Target, a DUF1798 family protein from Bacillaceae: MDSLILLEELTKQLLDYNKVFVQTFEQTREKNEDGDFYSEVKPFADKVKIINDQWKEAALKETVFLGRNGIASRQIELAHEHVEKLSIQAFFVKTSRYTFINSSRTVDYTLSSILEKIAGTGKVL

Starting antibody Fv, with heavy (HC) and light (LC) chains each numbered sequentially: VH: EVQLLESGGDLIQPGGSLRLSCAASGVTISDYFMSWVRQAPGKGLEWVSIIDDEGDTYYADSVKGRFTISRDNSKNTLYLQMHSLRAEDTAVYYCARSLIFSPMDVWGKGTTVTVSS VL: DIVMTQSPSFLSASVGDRVTITCRASQGVSFVLAWYQQKPGKAPKLLIQAASELQSGVPSRFSGSGSGTEFTLTISSLQPEDFATYYCQQYLEAPLTFGQGTKVEIK

Modelled complex:
Amino acid sequence: MDSLILLEELTKQLLDYNKVFVQTFEQTREKNEDGDFYSEVKPFADKVKIINDQWKEAALKETVFLGRNGIASRQIELAHEHVEKLSIQAFFVKTSRYTFINSSRTVDYTLSSILEKIAGTGKVL
Amino acid sequence: EVQLLESGGDLIQPGGSLRLSCAASGVTISDYFMSWVRQAPGKGLEWVSIIDDEGDTYYADSVKGRFTISRDNSKNTLYLQMHSLRAEDTAVYYCARSLIFSPMDVWGKGTTVTVSS
Amino acid sequence: DIVMTQSPSFLSASVGDRVTITCRASQGVSFVLAWYQQKPGKAPKLLIQAASELQSGVPSRFSGSGSGTEFTLTISSLQPEDFATYYCQQYLEAPLTFGQGTKVEIK
């Protein structure tokens, strides 16, 4: 199957991770205690990285489709970068809420846009 | 209709202190991000500070340690407490509102601070 | 801090001209970029959010484009009421930062 189906699956997984980033961020602020780097942060970030890298590769293979639908390859690269940073930043009390929430929102916007455009391919008459 | 009205601008000597107020109507400021933005005479806009809907505060490097943003939700009023004022702080000070993930869509008319010997 | 640099700082143009203003960010800001218009003695007015989304009531001759580090504001046919100073602003991260401004005057 079809590279768009793979992209759809990976995009949904990153959307789920983005929700986990926000939840983790809120828990870190509530506890007022940083996550332990080796037992919490690194293992989580490593799991996210596997999916995030696969997602980026799948999305960049679809740049013609995405570009026609208003999603530039630079948006893919920036979303990938934000996902990587969010997966770590969520565990630190000093993380700026303003920057964290905005970065999470840009990720949500890009990923949701991709899902919307993929869903649109099923509306051919 | 949302309105923001700044007050408290004055002429003051270097090293002095001043508190600006921004009274809001038609909006509950605790539901929004609130900013102070300043503009020196003949110069561009400079963002000064923002307070988010949860009360976290952020400052431009040029004012860190000297200025404090705050709000009083019962009075629906935003404040900027300024200490150790310098000549380069001379400006019109605007308050502005934004939503999460949005730029500043409502601005006050400004209040003028002049720091001069 | 993310530095926003506008060009040109000043331009002179005639009514009916196409005007283009550029804004460059020192780091990527995705599409989280606003454009404001300010007339003398007035507060700034938001024109565009999210790099390209016009605010309600803003004439369609205004348009924005770009993402990442390079953005443009275009006025397709300059009108007398468009003579003002224009600012870009990133609002992705704090500290929020404005460009230095572009003053547009009538020839």
């Amino acid at each position: 199957m079809d590279s768009l189906i793979l992209l759809e699956e990976l995009t949904k997984q990153l959307l789920d991770y983005n929700k986990v980033f926000v939840q983790t961020f809120e828990q870190t602020r509530e506890k007022n205690e940083d996550g332990d780097f080796y037992s919490e942060v690194k293992p989580f970030a490593d799991k996210v990285k596997i999916i995030n890298d696969q997602w980026k590769e799948a999305a960049l293979k679809e740049t013609v489709f995405l570009g026609r639908n208003g999603i530039a390859s630079r948006q893919i690269e920036l979303a990938h970068e934000h996902v990587e940073k969010l997966s770590i930043q969520a565990f630190f009390v000093k993380t700026s809420r303003y920057t964290f929430i905005n970065s999470s929102r840009t990720v949500d916007y890009t990923l949701s846009s991709i899902l919307e455009k993929i869903a649109g391919t099923g509306k051919v008459l | 209709e949302v309105q923001l009205l700044e007050s408290g601008g004055d002429l003051i000597q270097p090293g002095g202190s001043l508190r600006l107020s921004c009274a809001a109507s038609g909006v509950t400021i605790s539901d929004y991000f609130m900013s102070w933005v300043r503009q020196a005479p003949g110069k561009g806009l400079e963002w000064v500070s923002i307070i988010d809907d949860e009360g976290d505060t952020y400052y431009a490097d040029s004012v860190k340690g000297r200025f404090t943003i705050s709000r009083d939700n019962s009075k629906n009023t935003l404040y900027l407490q300024m200490h150790s004022l310098r000549a380069e702080d001379t400006a019109v000070y605007y308050c502005a509102r934004s939503l999460i993930f949005s730029p500043m869509d409502v601005w006050g008319k400004g209040t003028t601070v002049t720091v001069s010997s | 801090d993310i530095v926003m640099t506008q060009s040109p700082s000043f331009l002179s143009a005639s009514v009916g001209d196409r005007v283009t203003i550029t804004c460059r960010a020192s780091q990527g800001v995705s599409f989280v970029l606003a454009w404001y218009q300010q007339k003398p003695g007035k507060a700034p007015k938001l024109l565009i959010q999210a790099a390209s989304e016009l605010q309600s009531g803003v004439p369609s001759r205004f348009s924005g484009s770009g993402s990442g580090t390079e953005f443009t504001l275009t006025i397709s046919s300059l009108q007398p009421e468009d003579f003002a100073t224009y600012y870009c602003q990133q609002y992705l991260e704090a500290p929020l930062t404005f460009g230095q401004g572009t003053k547009v005057e009538i020839k």

All structures and effects on binding described here were computed, not measured.

## Round 1: HC D52N

HC D52N removed the charge from a CDR-H2 aspartate that formed a salt bridge with target Arg97. The variant's predicted interaction was much weaker than that of the starting design. No reliable pose emerged. Asparagine is close to aspartate in size, so the missing charge was the likely cause.

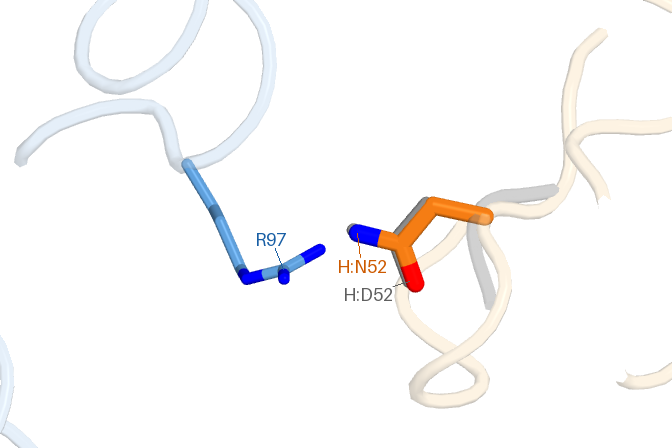
HC D52N overlaid on the earlier pose near target Arg97, with the old side chain gray, the new one orange and target residues blue. Here and below, any dashes link polar atoms that lie close in one sampled model; some don't hold up in repeat predictions, and the text doesn't count them.

## Round 2: HC I100F/LC V32A

HC Ile100 (CDR-H3) and LC Val32 (CDR-L1) only grazed target Arg105 and Thr106, respectively. Introduced together, HC I100F/LC V32A was a predicted setback for binding. The complex could not be modelled with confidence, leaving the cause unclear.

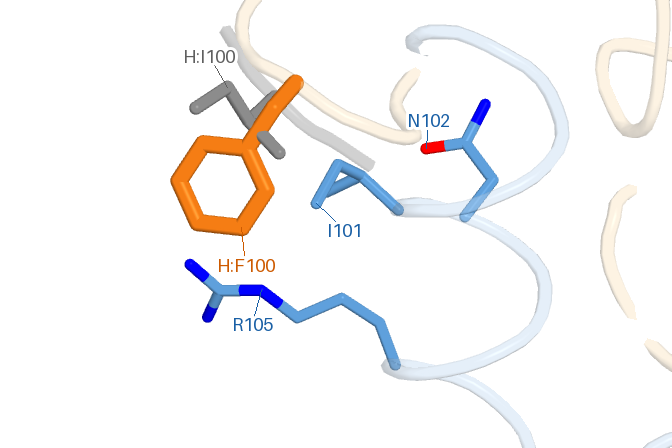
HC I100F overlaid on the earlier pose near target Ile101, Asn102 and Arg105.

## Round 3: HC S102K/LC V32A

HC S102K, at a CDR-H3 position with no stable target contact, was paired with LC V32A, which shortened the side chain grazing target Thr106. By prediction, this was a large gain for binding, and the variant became the current lead.

Neither new residue held a contact. However, HC Phe101 moved from target Thr106 onto Arg97, Tyr98 and Ile101, while HC Ile50 left target Tyr98. The benefit may have come indirectly from repositioning CDR-H3, and could not be assigned to either change alone.

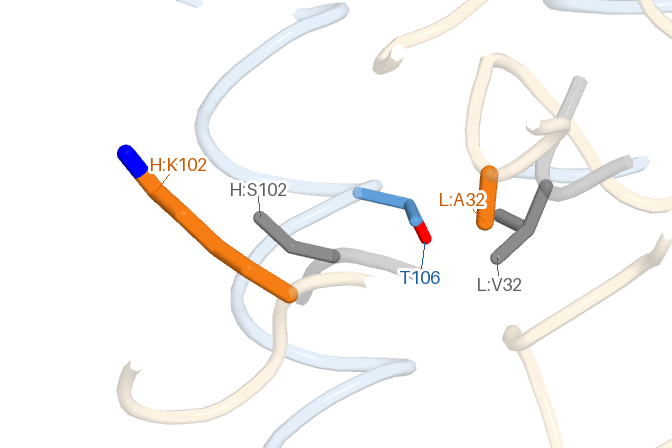
LC V32A and HC S102K, shown with target Thr106.

## Round 4: HC Y58E/LC F31Q

HC Y58E/LC F31Q replaced two aromatic residues. HC Tyr58 (CDR-H2) packed against target Tyr98 and hydrogen-bonded to the backbone of Arg97 and Tyr98, while LC Phe31 (CDR-L1) rested on target Thr106 and Tyr109. The modelled interaction lost strength against the current lead.

HC Glu58 still touched target Tyr98 but traded the backbone bonds for one to Ser96, and LC Gln31 made no lasting contact. The salt bridge from HC Glu54 to target Arg29 also disappeared. Reduced nonpolar coverage probably contributed.

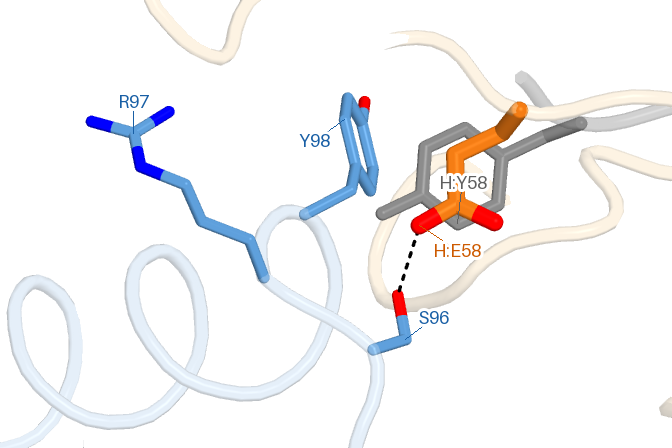
HC Y58E beside target Ser96, Arg97 and Tyr98.

## Round 5: HC I100F/LC F31I

HC I100F enlarged the residue grazing target Arg105, and LC F31I removed the ring lying on target Thr106 and Tyr109. The pair was a predicted improvement for binding and was carried forward.

HC Phe100 took over the packing against target Arg97, Tyr98 and Ile101 from HC Phe101, which returned to target Thr106 and gained a backbone hydrogen bond to Asn102. LC Ile31 stayed on target Tyr109. Adjacent rings plausibly covered the helix better, although the contrast with round 2 suggested that any benefit of HC I100F depended on its surroundings.

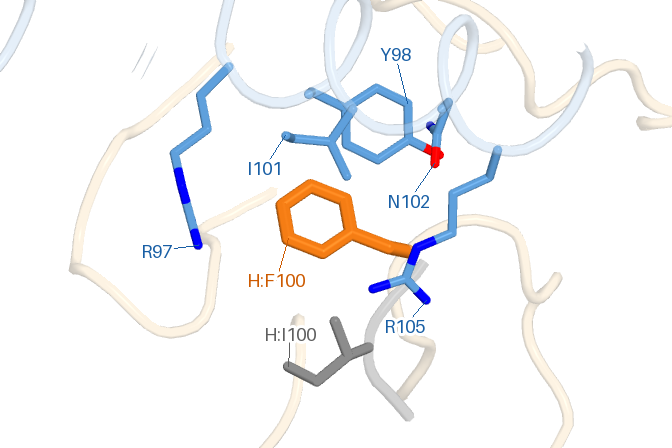
HC I100F among target Arg97, Tyr98, Ile101, Asn102 and Arg105.

## Round 6: HC D56F

HC D56F put a ring in place of a CDR-H2 aspartate paired with target Arg29. In the model, this was a large loss for binding. The pose shifted, with HC Phe56 lying against target Arg97. HC Asp52 and Asp53 lost their salt bridges to Arg97, and HC Glu54 lost its bridge to Arg29. New bridges to target Arg105 apparently did not compensate for the disrupted charge network.

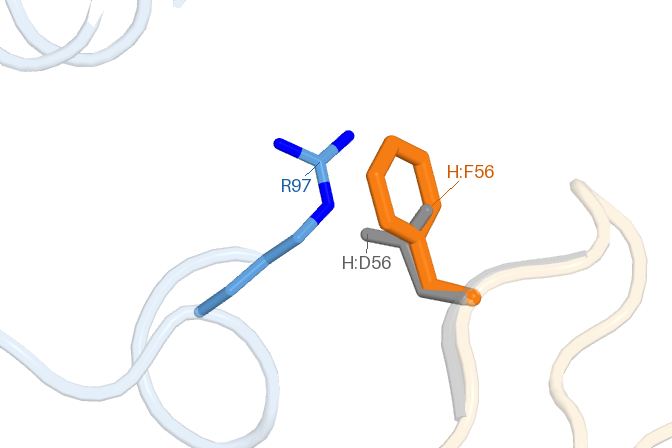
HC D56F near target Arg97, with the earlier binder overlaid on the new pose.

## Round 7: LC E93I/L96F

In CDR-L3, LC Glu93 packed against target Thr99 and LC Leu96 against target Tyr98. The predicted interaction of the LC E93I/L96F variant fell far below that of the current lead. No dependable pose was obtained. Crowding around target Tyr98 was one possibility, but the two changes were not separated.

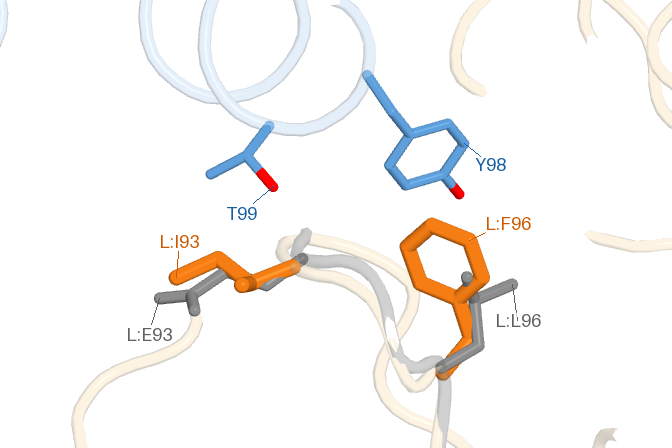
LC E93I/L96F overlaid on the earlier pose near target Tyr98 and Thr99.

## Round 8: HC D52Q/LC S30Y

HC D52Q neutralized a partner of target Arg97, while LC S30Y enlarged a CDR-L1 serine resting on target Thr106. The combination was a major predicted setback, and its pose was uncertain. The result matched round 1 in suggesting that HC position 52 needed its charge, although the bulky tyrosine may also have interfered.

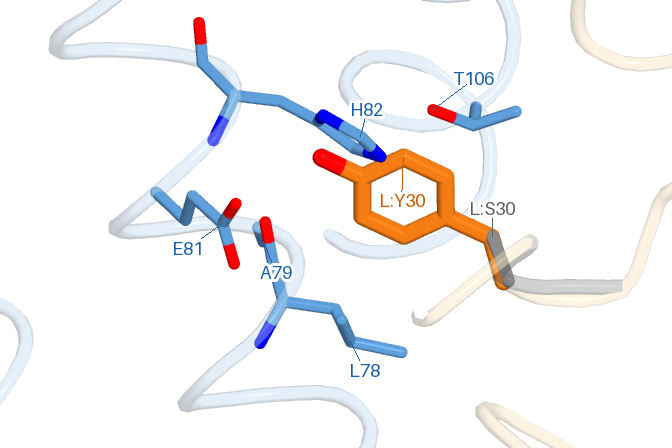
LC S30Y overlaid on the earlier pose near target Leu78, His82 and Thr106.

## Round 9: LC S30A/L96S

LC S30A/L96S trimmed side chains that contacted target Thr106 and Tyr98, respectively. The calculation indicated a loss for binding. LC Ala30 remained on Thr106, but LC Ser96 scarcely reached Tyr98, and framework LC Thr69 lost a hydrogen bond to target Arg74. Poorer enclosure of the target tyrosine was a plausible cause.

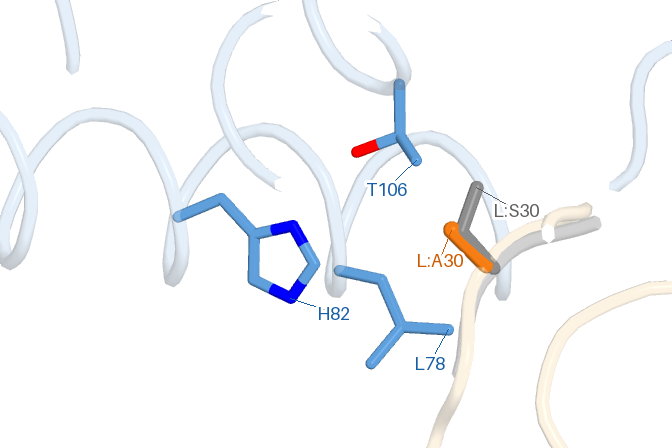
LC S30A beside target Leu78, His82 and Thr106.

## Round 10: HC F33Q/LC L92D

HC Phe33 (CDR-H1) packed against target Tyr98, and LC Leu92 (CDR-L3) met target Asn102 through both packing and a backbone hydrogen bond. The HC F33Q/LC L92D variant was predicted to interact far more weakly than the current lead. It gave no trustworthy pose. Burying polar groups at these formerly hydrophobic positions may have been costly.

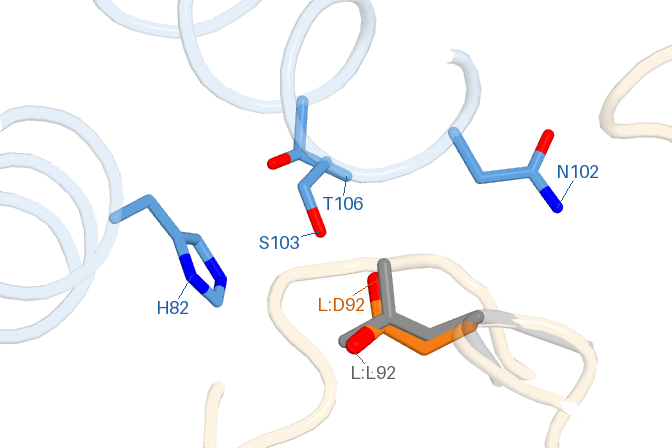
LC L92D overlaid on the earlier pose near target His82, Asn102, Ser103 and Thr106.

## Round 11: HC E54R/LC S30D

HC E54R reversed the charge of a CDR-H2 glutamate bridging target Arg29 and Arg97, and LC S30D placed an acid beside target Thr106. Together they were a severe setback for computed binding. The pose was unresolved, but an arginine facing those target arginines would be expected to repel them.

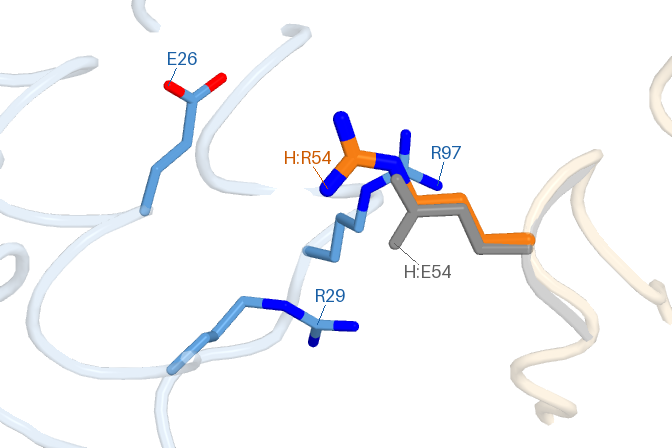
HC E54R overlaid on the earlier pose near target Glu26, Arg29 and Arg97.

## Round 12: LC S30H

LC S30H enlarged the serine contacting target Thr106. By prediction, it was a large loss for binding. The histidine kept that contact and added a hydrogen bond to target Thr110, while framework LC Ser67 left target Gln75. The contacts did not explain so large an effect.

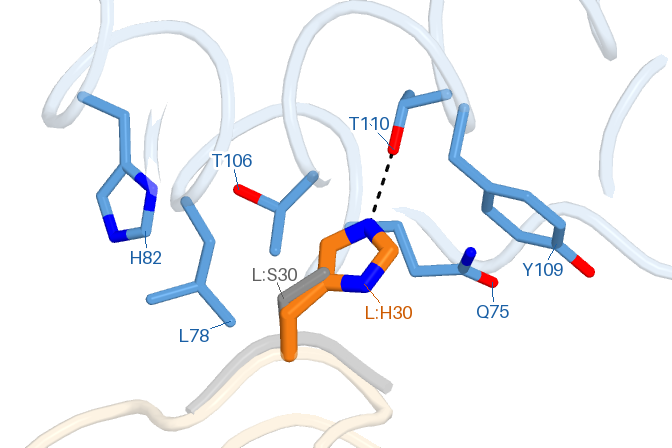
LC S30H among target Gln75, Leu78, His82, Thr106, Tyr109 and Thr110.

## Round 13: HC F33I

HC F33I exchanged a ring lying against target Tyr98 for a branched aliphatic side chain. The modelled interaction gained strength, and the variant became the current lead. HC Ile33 preserved the Tyr98 contact, and HC Phe100 gained a backbone hydrogen bond to target Arg105. A smaller but still hydrophobic residue may have let CDR-H3 settle more favorably.

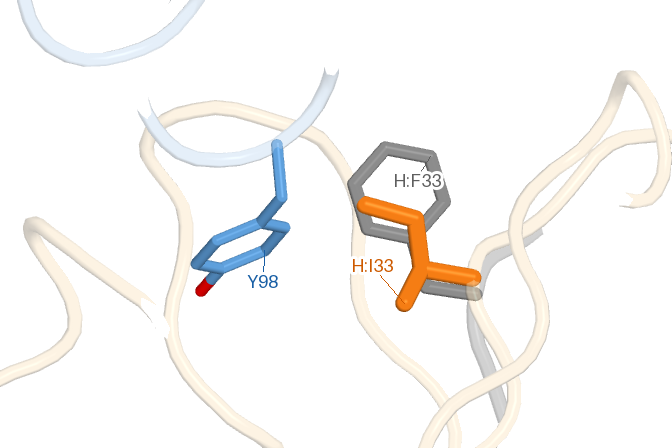
HC F33I beside target Tyr98.

## Round 14: LC S30D

LC S30D, at the target Thr106 contact, was now introduced alone. It was a predicted setback for binding. The aspartate touched target Leu78 as well as Thr106 but formed no salt bridge, so partial burial of an unpaired charge may have been unfavorable. The drop was milder than in round 11, consistent with additional harm from HC E54R there.

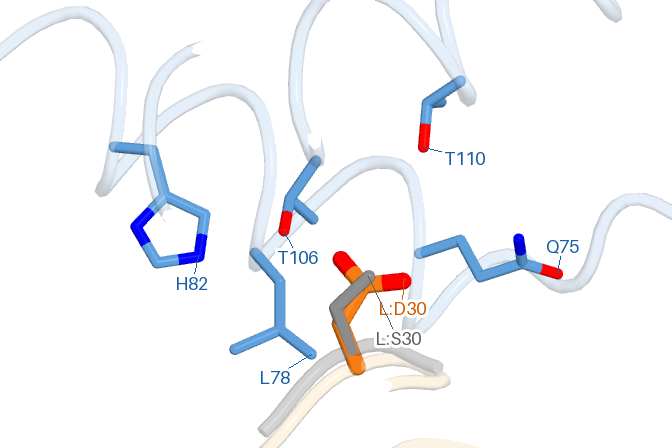
LC S30D among target Gln75, Leu78, His82, Thr106 and Thr110.

## Round 15: HC D56Q/F101Q

HC D56Q/F101Q replaced the aspartate paired with target Arg29 and the ring spanning target Arg105, Thr106 and Tyr109. In the model, this was a large loss for binding. HC Gln56 only brushed target Arg29 and Arg97. HC Gln101 kept the Arg105 contact and the backbone bond to target Asn102, but no longer covered Thr106 or Tyr109. The missing salt bridge and reduced packing probably both mattered.

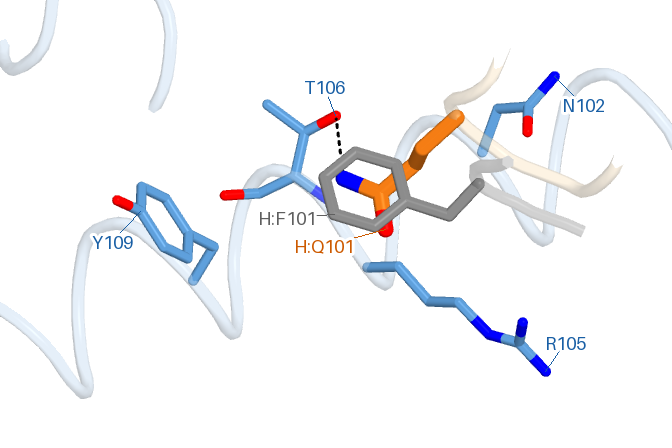
HC F101Q beside target Asn102, Arg105, Thr106 and Tyr109.

## Round 16: HC F100Y/LC L92S

HC F100Y added a hydroxyl to the ring lying on target Arg97, Tyr98 and Ile101, and LC L92S shortened the leucine against target Asn102. The variant's predicted interaction was far weaker than the current lead's.

HC Tyr100 hydrogen-bonded to target Arg97, while the bridges from HC Asp52 and Asp53 to Arg97 and from HC Glu54 to Arg29 vanished. LC Ser92 retained only the backbone bond. The hydroxyl may have diverted Arg97 from its acidic partners, though the lost leucine packing could also have contributed.

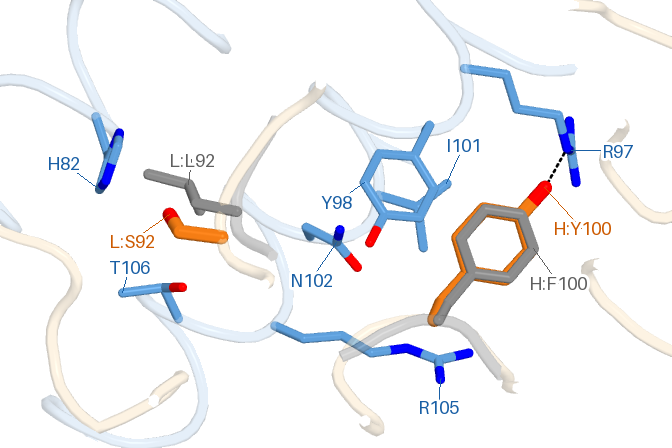
HC F100Y/LC L92S with target Arg97, Tyr98, Ile101, Asn102 and Arg105.

## Round 17: HC F101H

HC F101H placed a smaller, more polar ring at the position covering target Arg105, Thr106 and Tyr109. It was a setback for computed binding. The histidine hydrogen-bonded to Thr106 but lost Tyr109, and LC Ser30 left target Thr106. Both effects on packing also occurred in round 15, suggesting that this surface preferred a larger nonpolar ring.

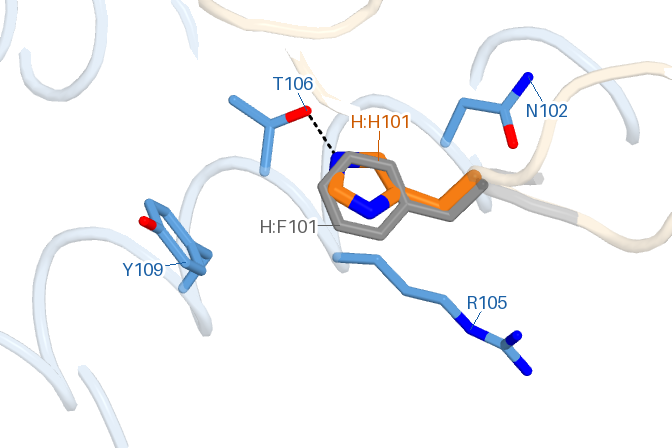
HC F101H beside target Asn102, Arg105, Thr106 and Tyr109.

## Final design and target preferences

The best design was that of round 13, carrying HC F33I/I100F/S102K and LC F31I/V32A. It had a confidently modelled interface and was predicted to bind far better than the starting design.

Final sequence: VH: EVQLLESGGDLIQPGGSLRLSCAASGVTISDYIMSWVRQAPGKGLEWVSIIDDEGDTYYADSVKGRFTISRDNSKNTLYLQMHSLRAEDTAVYYCARSLFFKPMDVWGKGTTVTVSS VL: DIVMTQSPSFLSASVGDRVTITCRASQGVSIALAWYQQKPGKAPKLLIQAASELQSGVPSRFSGSGSGTEFTLTISSLQPEDFATYYCQQYLEAPLTFGQGTKVEIK

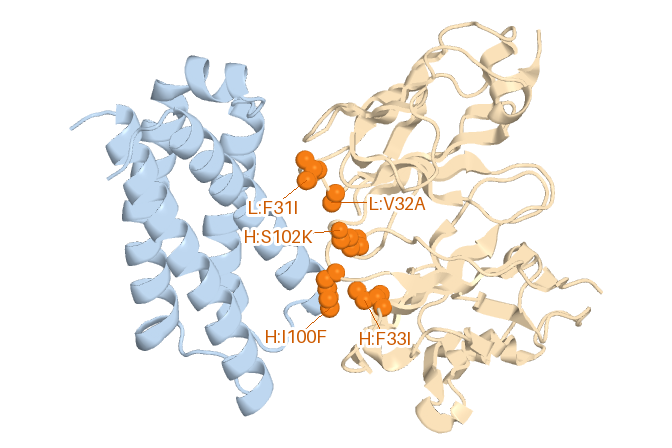
The final complex, with the target pale blue, the binder pale orange and side chains differing from the start as orange spheres.

The predictions favored acidic residues at HC 52, 53, 54 and 56, facing target Arg29 and Arg97. Every variant that removed one of these charges fared much worse, although HC Asp53 was never changed.

They also favored enclosing target Tyr98 with hydrophobic and aromatic side chains: HC Ile33, Ile50, Tyr58 and Phe100, and LC Leu96. At HC 33, isoleucine was preferred to phenylalanine. Farther along the target helix, the favored arrangement had HC Phe101 across Arg105, Thr106 and Tyr109, LC Leu92 against Asn102 and LC Ile31 against Tyr109, supported by backbone hydrogen bonds from CDR-H3 and CDR-L3. HC Lys102 and LC Ala32 were favored as a pair, apparently through an indirect effect.

The models argued against neutralizing or reversing the CDR-H2 charges, introducing polar residues at the hydrophobic contacts, and placing a bulky or acidic residue at LC 30, where serine remained best. An added side-chain hydrogen bond did not offset lost packing or salt bridges in any variant modelled.